# Shaping a minibinder against a *Sphingomonas* surface-adhesin E family protein

The starting design is a helical minibinder of 89 residues, set against a surface-adhesin E family protein from *Sphingomonas*, or possibly one domain of it. Every structure and binding outcome described here comes from computation, not measurement.

Target sequence: MLSYFAAIALSLTNAAAADSDWYYVDADSKGSNITFIDKGSIRTNAGGFTEAAMFSVLAQDEEGVSAYRFIVEFDCPANRSHLMTGEMFDSALKSDGPSDMGVEWEGTDPGTQGETILKFVCSKGASAPDSKSLGAAFPLAKGRAILAERAAKKGS

Starting binder: MDIKEIRKIVQMILFFKYGYPNTFAIDEAVKLYKEDDEGSEKALDKLVKRDAKEIAKNKKDPEKAEKKFMEDVFKALNKALKKAKKKAK

A model of the two together, with the target as the first chain:
């Protein structure tokens, strides 16, 4: 292997240490969950698919779960995705680690959260120009605050 | 065969596909799937169909959406069981 190739491998390793950069993408219409994308995680992998990390926050804990982190592959030209790994977090952001999910590729239905997420990932955030960075920390508290605010507005 | 691990995998798959956070129904579905006797199969179908109707009620084609959800639940159960068997060995 040429020395240029070895230098490229070292550079890629260093570049993979970029900080997380969470952005709000969508919340379900019933106010039960809200989804964020780590814009810093968006990358094209060796298979030519776009990978991204997503963080979905539940309005209320379910069986001790407050949030999910998913690693998802997107086939942007074909408007389909599949779940690669899933991880559950409690309210203290503790986790037993990720699980390999191996879910089949699925198409994206128009008007769903899945479509909104895919458009955000495949445009590297351009689909939601008004969404702002929430920083590197998992947005559990911020997500719950948004869901609570929306629930209060519906009740008024 | 760890029921908690099976439920966890099913819960994540169905949440990812449907935003389906009803862990009560998932727990019962996993138990009925593992028992695999005549009464349990009927109870499982009834349980899954009730959730499928709720998921499908606002879709353009509710019958198609109901069938798709039921298929996805059984696929998720089967995948989770296979994964739990491999881990146990």
């Amino acid at each position: 292997m040429l020395s240029y190739f070895a230098a490229i491998a070292l550079s890629l390793t260093n570049a993979a240490a970029a900080d997380s950069d969470w952005y709000y993408v969508d919340a379900d219409s019933k106010g039960s969950n809200i989804t964020f994308i780590d814009k810093g995680s968006i990358r094209t992998n060796a298979g030519g698919f776009t990978e991204a990390a997503m963080f979905s926050v539940l309005a209320q804990d379910e069986e001790g779960v407050s949030a999910y982190r998913f690693i998802v592959e997107f086939d942007c030209p074909a408007n389909r995705s599949h779940l690669m790994t899933g991880e559950m977090f409690d309210s203290a952001l503790k986790s037993d680690g990720p699980s390999d999910m191996g879910v089949e590729w699925e198409g994206t239905d128009p008007g769903t959260q899945g479509e909104t997420i895919l458009k955000f990932v495949c445009s590297k955030g351009a689909s939601a120009p008004d969404s702002k960075s929430l920083g590197a920390a998992f947005p559990l508290a911020k997500g719950r605050a948004i869901l609570a605010e929306r629930a209060a507005k519906k009740g008024s | 065969m760890d029921i908690k691990e099976i439920r966890k995998i099913v819960q994540m798959i169905l949440f990812f596909k449907y935003g389906y956070p009803n862990t009560f129904a998932i727990d019962e579905a996993v138990k009925l799937y593992k028992e695999d006797d005549e009464g349990s199969e009927k109870a499982l179908d009834k349980l899954v169909k009730r959730d499928a109707k709720e998921i499908a009620k606002n879709k353009k084609d509710p019958e198609k959406a109901e069938k798709k959800f039921m298929e996805d639940v059984f696929k998720a159960l089967n995948k989770a069981l296979k994964k739990a068997k491999k881990k146990a060995k």

The binder's helix 1 lies across the target's strands, where its Met12, Phe15 and Phe16 meet a largely hydrophobic surface including target Met54, Leu58, Tyr68, Phe70, Leu83 and Met88. Helix 2 passes target Glu63, and lysines on helix 4 reach the loop from target Asp100 to Glu106.

Each design adds several swaps to the running best, initially the starting binder, so their individual effects are hard to separate. Residues belong to the binder unless marked as the target's.

## Helix 1 and the target's strands

The first design has serine in place of Met12, glutamate in place of Asp45 and glutamine in place of Lys83. The predicted interaction with the target benefits. Methionine spread across target Tyr68, Phe70, Gly86 to Met88 and Met101, whereas serine touches only Tyr68 and Met101. Gln83 stays against target Asp100 without lysine's salt bridge or hydrogen bond, and position 45 makes no lasting contact. Lost contacts hardly explain a gain, though a smaller residue 12 may let the helix settle more comfortably. This becomes the running best.

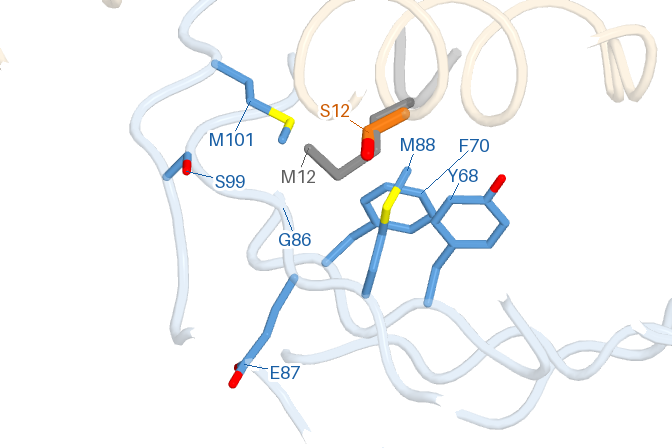
Serine in place of Met12 near target Tyr68, Phe70 and Met101, with the old side chain gray, the new one orange and target residues blue. Each close-up shows one of several predicted models, with close polar atoms joined by dashes; the text counts only contacts that most of the models share.

Carrying serine in place of Lys8, tyrosine in place of Ser12 and histidine in place of Thr23, the binder is expected to attach far less firmly. No dependable pose emerges. Lys8 had rested on target Met88 and hydrogen-bonded to target Gly97 and Ser99. Serine probably cannot reach as far, and tyrosine may crowd position 12.

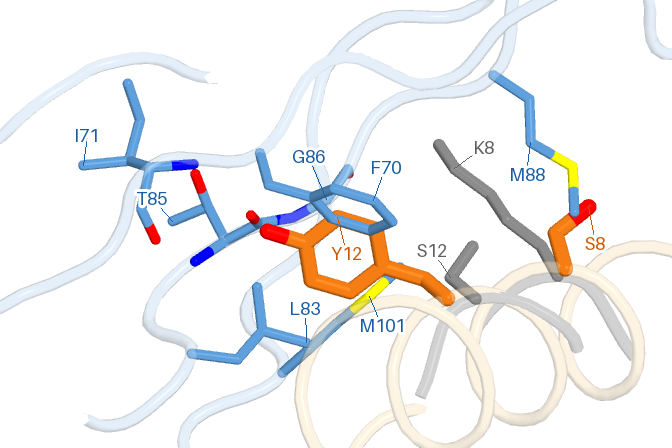
Tyrosine in place of Ser12 and serine in place of Lys8, overlaid on the earlier pose near target Phe70, Leu83 and Met88.

Here's the takeaway for histidine in place of Phe15, lysine in place of Phe16 and arginine in place of Lys17: predicted binding deteriorates. The binder sits differently, and none of these positions keeps a stable contact. Phe15 had covered target Leu58, Tyr68 and Phe70, Phe16 had met target Met54, Phe70, Val72 and Leu83, and Lys17 had paired with target Glu106. Polar replacements plausibly suit the oily patch poorly.

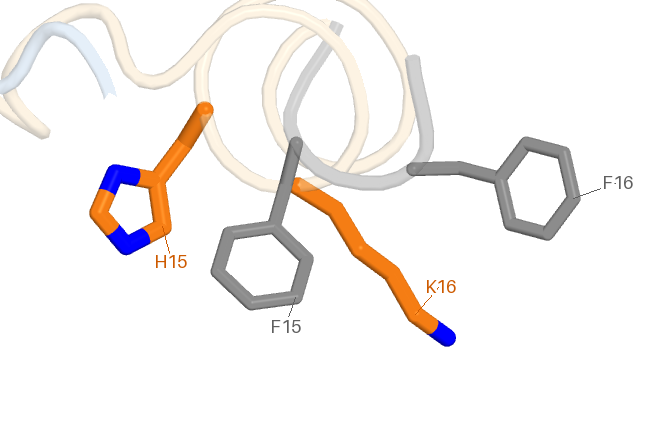
Histidine in place of Phe15 and lysine in place of Phe16, with the old binder overlaid on the new pose and no target residue near enough to draw.

The complex with a binder bearing arginine in place of Lys8, leucine in place of Gln11 and asparagine in place of Phe15 is predicted to be much looser than with the running best. Its placement is uncertain. Leucine cannot reproduce Gln11's hydrogen bond to target Tyr68, and asparagine lacks Phe15's broad nonpolar face. Either loss could matter.

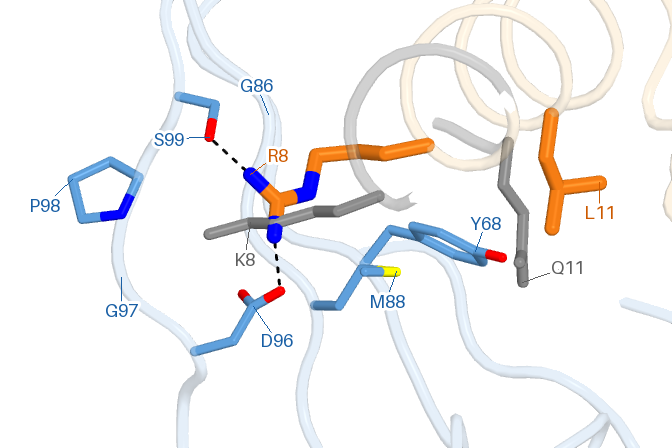
Arginine in place of Lys8 and leucine in place of Gln11, with target Tyr68, Met88 and Ser99.

## Helix 1 and the flanking loops

With valine in place of Ile9, histidine in place of Tyr18 and tyrosine in place of Phe74, the modelled binder appears to hold the target about as tightly. Valine touches target Met101 just as isoleucine does, and the other positions make no sustained contact before or after. These swaps are not kept.

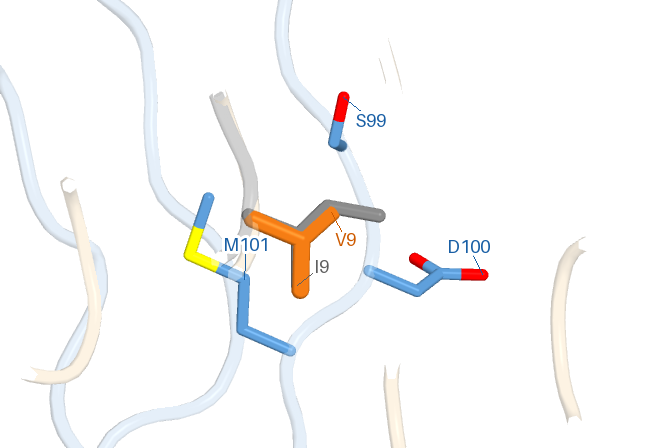
Valine in place of Ile9 beside target Ser99, Asp100 and Met101.

Per the model, combining valine in place of Ile9, arginine in place of Gln11 and serine in place of Lys79 probably boosts affinity. Arg11 leaves glutamine's partners, target Tyr68 and Met88, for a salt bridge with target Glu63 and a hydrogen bond to the backbone of target Glu62. Ser79 gives up a salt bridge to target Asp100 but still bonds to the backbone of target Gly102, while Gln83 gains contact with target Met101 and Gly102. Since valine showed no benefit earlier, positions 11 and 79 are the likelier contributors. All three swaps join the running best.

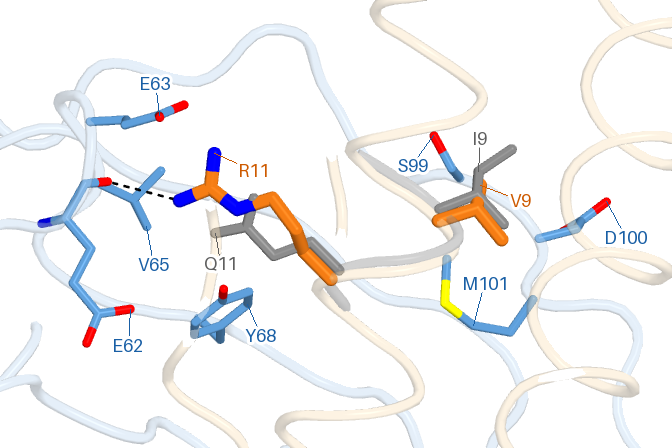
Arginine in place of Gln11 and valine in place of Ile9, with target Glu62, Glu63 and Met101.

Next come proline in place of Glu5, glutamine in place of Lys8 and histidine in place of Arg11. The predicted interaction suffers. Gln8 gains backbone hydrogen bonds to target Gly86 and Met88, but Pro5 loses glutamate's bond to target Ser99, and His11 rests on target Met88 instead of pairing with target Glu63. Proline may also unsettle the helix.

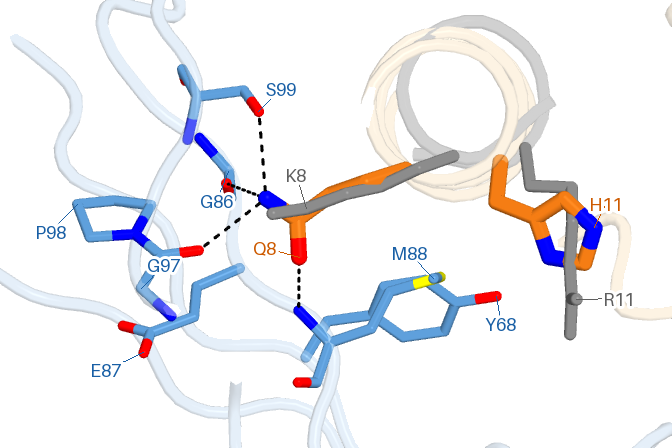
Glutamine in place of Lys8 and histidine in place of Arg11, near target Tyr68, Met88 and Ser99.

Carrying alanine in place of Lys8, tyrosine in place of Ser12 and threonine in place of Phe15, the binder should attach much less firmly, by prediction. It adopts another pose: Ala8 takes over Ser12's partners, Tyr12 occupies Phe16's former site on target Met54, Phe70, Val72 and Leu83, and Thr15 only grazes the surface. The large ring at 12 may push the helix out of register.

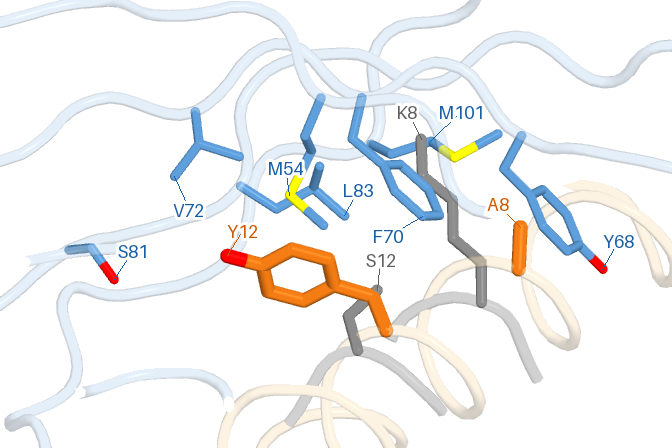
Alanine in place of Lys8 and tyrosine in place of Ser12 near target Tyr68, Phe70 and Leu83, with the old binder overlaid on the new pose.

For isoleucine in place of Val9, lysine in place of Arg11 and lysine in place of Ser79, the takeaway is that computed binding deteriorates. Ile9 still meets target Met101, and Lys11 keeps the salt bridge to target Glu63. However, the hydrogen bonds from position 11 to target Glu62 and from position 79 to target Gly102 disappear. Their loss may outweigh new contacts elsewhere, such as Lys4 pairing with target Asp96.

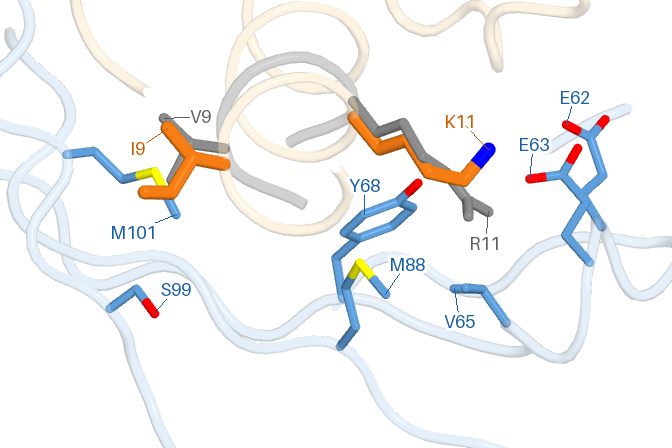
Lysine in place of Arg11 and isoleucine in place of Val9, with target Glu62, Glu63 and Met101.

The modelled complex with isoleucine in place of Lys8, serine in place of Val9 and lysine in place of Asp27 is likely far looser than with the running best. No pose can be trusted. Lysine ought to relieve the repulsion between Asp27 and target Glu63, but isoleucine cannot make Lys8's side-chain hydrogen bonds, and serine offers target Met101 little nonpolar surface.

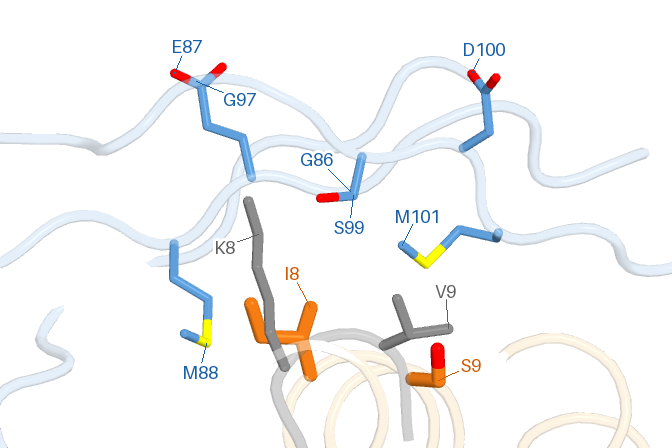
Isoleucine in place of Lys8 and serine in place of Val9, overlaid on the earlier pose near target Met88, Ser99 and Met101.

## The surface around target Tyr68 and Phe70

With asparagine in place of Phe15, glycine in place of Phe16 and phenylalanine in place of Asp27, the binder appears to bind far less tightly in the prediction. Asn15 hydrogen-bonds to target Ser56 and Phe27 leans on target Glu63, but Gly16 scarcely reaches the patch its predecessor filled. The new contacts seem a poor exchange for both rings on helix 1.

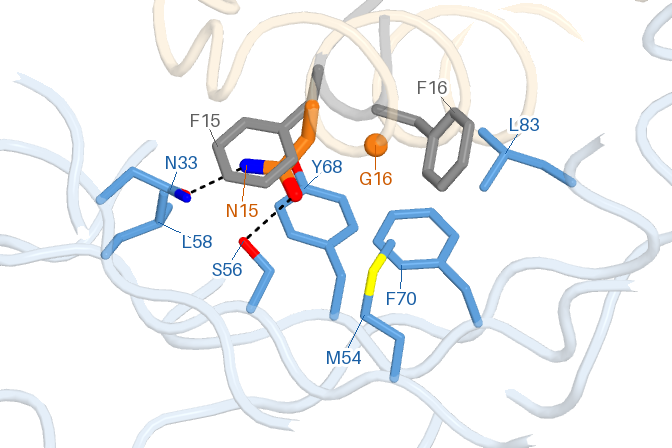
Asparagine in place of Phe15 and glycine in place of Phe16, over target Met54, Ser56, Tyr68 and Phe70.

According to the model, tryptophan in place of Ser12, histidine in place of Phe15 and leucine in place of Phe16 probably lower affinity sharply. The binder shifts, with Trp12 taking much of Phe16's site and Leu16 moving toward target Thr35 and Ile117. His15 retains only target Asn33 of its old partners, and Ile13 loses target Met101 and Val103. Bulk at 12 again accompanies a displaced helix.

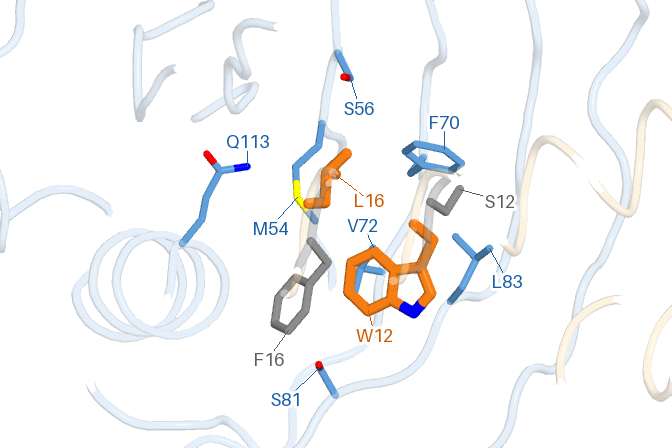
Leucine in place of Phe16 and tryptophan in place of Ser12 near target Met54, Phe70 and Leu83, with the old binder overlaid on the new pose.

Another design has isoleucine in place of Val9, alanine in place of Ser12 and isoleucine in place of Val48. The predicted interaction is essentially unaffected. Ala12 touches target Tyr68 and Met101 as serine does, suggesting that smallness matters more than the hydroxyl. Ile9 keeps target Met101, and position 48 stays out of contact. The running best stands.

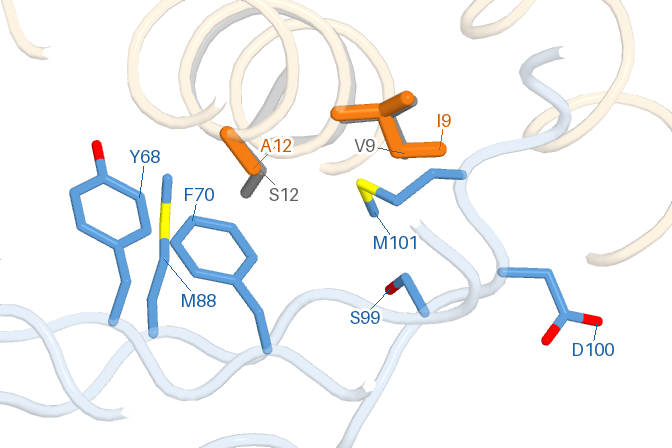
Alanine in place of Ser12 and isoleucine in place of Val9, near target Tyr68 and Met101.

Carrying glutamate in place of Phe15, alanine in place of Glu54 and tyrosine in place of Gln83, the binder is predicted to attach far less firmly. It finds no convincing pose. Glu54 had only brushed target Lys30, while Gln83 lay along target Asp100 to Gly102. Tyrosine might disturb that fit, but burying a charge against target Leu58, Tyr68 and Phe70 is the stronger suspect.

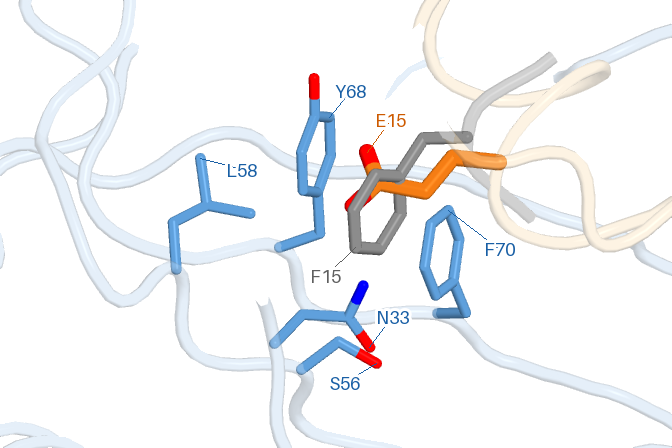
Glutamate in place of Phe15, overlaid on the earlier pose among target Leu58, Tyr68 and Phe70.

Taking methionine in place of Ser12, histidine in place of Ser79 and tryptophan in place of Lys87 together, predicted binding deteriorates greatly. Met12 regains most of its original contacts, His79 bonds to the backbone of target Met101 instead of Gly102, and Trp87 loses lysine's faint touch on the loop. Lys8 also loses its bond to target Gly97, so methionine may be wedging this end of the helix away.

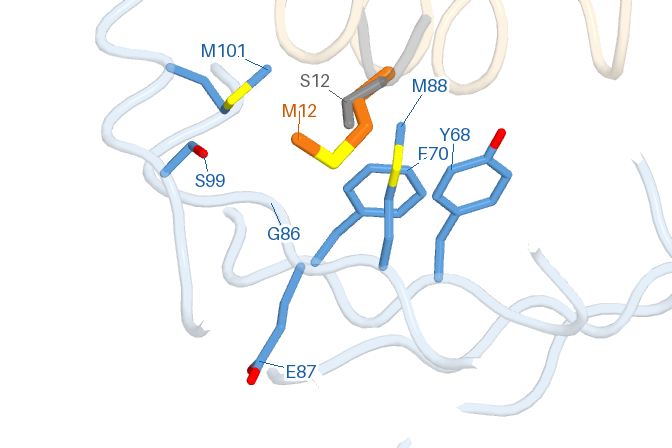
Methionine in place of Ser12 among target Tyr68, Phe70, Met88 and Met101.

The complex bearing histidine in place of Arg11, tryptophan in place of Ser12 and leucine in place of Phe16 is expected to be much looser than with the running best. In a different pose, His11 leaves the acidic loop for target Ser56, Tyr68 and Phe70. Trp12 claims Phe16's site, and Leu16 moves toward target Thr35. The hydrophobic patch apparently draws in the large ring at the expense of the original fit.

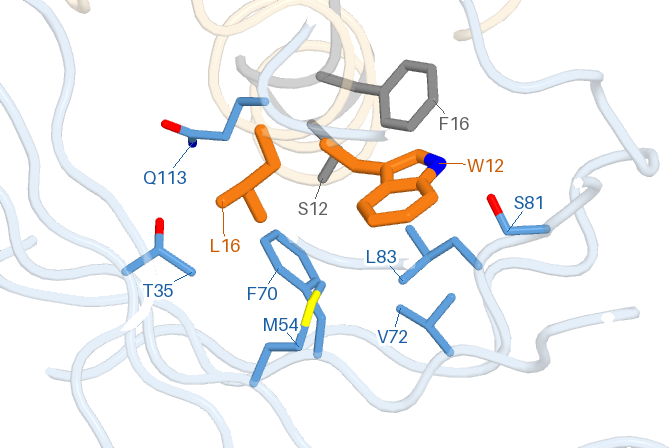
Leucine in place of Phe16 and tryptophan in place of Ser12 near target Thr35, Phe70 and Leu83, with the old binder overlaid on the new pose.

## Helix 2 and the acidic loop

With histidine in place of Thr23, lysine in place of Phe24 and valine in place of Lys34, the binder appears in the model to bind more tightly. Threonine met only target Glu63, but His23 also packs against target Glu62, Val65 and Tyr68, hydrogen-bonding to the tyrosine. Lys24 brings a complementary charge against target Glu63 where phenylalanine had no lasting contact, and position 34 remains uninvolved. Histidine's earlier poor showing may therefore reflect its companion swaps. This is the new running best, in which Arg11 lies on target Met88.

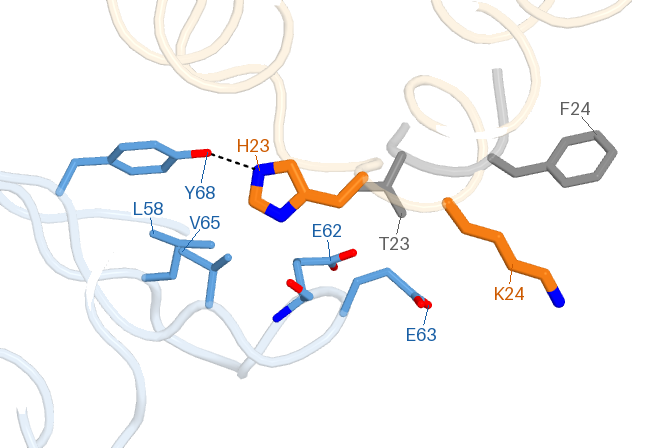
Histidine in place of Thr23 and lysine in place of Phe24, by target Glu62, Glu63, Val65 and Tyr68.

Per the model, glutamate in place of Arg11, threonine in place of Ser12 and isoleucine in place of Asp27 probably reduce affinity considerably. Glu11 still rests on target Met88, but puts negative charge near an acidic loop. Thr12 adds contacts with target Phe70 and Gly86, while His23 loses its packing against target Tyr68. Charge reversal, crowding or both may outweigh Ile27's removal of the repulsion with target Glu63.

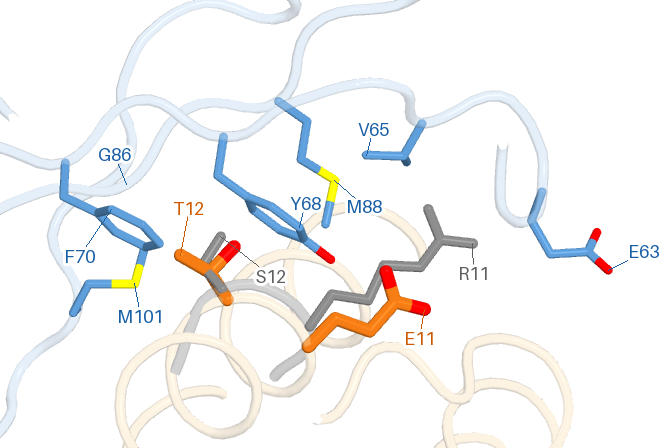
Threonine in place of Ser12 and glutamate in place of Arg11, near target Glu63, Tyr68, Phe70 and Met88.

## What this target wants

The best design overall carries Val9, Arg11, Ser12, His23, Lys24, Val34, Glu45, Ser79 and Gln83. It is predicted to bind far better than the start, with a confidently modelled interface.

Final binder: MDIKEIRKVVRSILFFKYGYPNHKAIDEAVKLYVEDDEGSEKALEKLVKRDAKEIAKNKKDPEKAEKKFMEDVFKALNSALKQAKKKAK

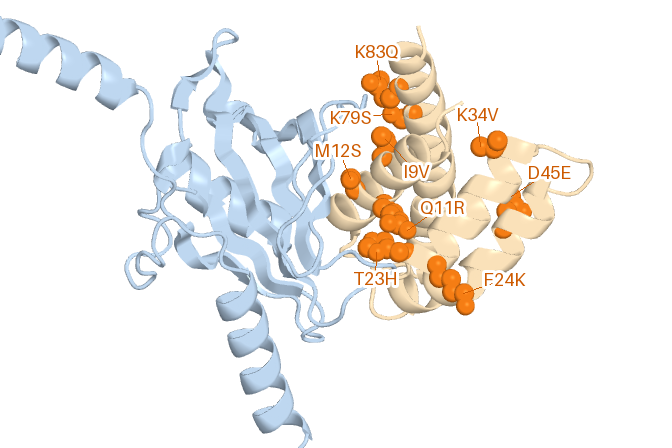
The whole final complex, with the target pale blue, the binder pale orange and side chains that differ from the start as orange spheres.

The predictions favor keeping Phe15 and Phe16 on the target's hydrophobic strands, with a very small residue, serine or alanine, at 12. Around target Met101 they favor nonpolar side chains: valine or isoleucine at 9, alongside Ile13. Lys8 supplies reach and hydrogen bonding toward target Gly97 and Ser99, and Lys17 pairs with target Glu106.

On the side facing the acidic loop, the favored combination is Arg11, His23 and Lys24, although arginine's salt bridge does not persist in the final model. On helix 4, neutral polar Ser79 and Gln83 fit along target Asp100 to Gly102.

The predictions disfavor designs with bulk at 12, polar or smaller replacements at 15 and 16, loss of Lys8, or negative charge at 11. Because every swap came with others, these preferences remain inferences, best supported where they recur at positions 12, 15 and 16.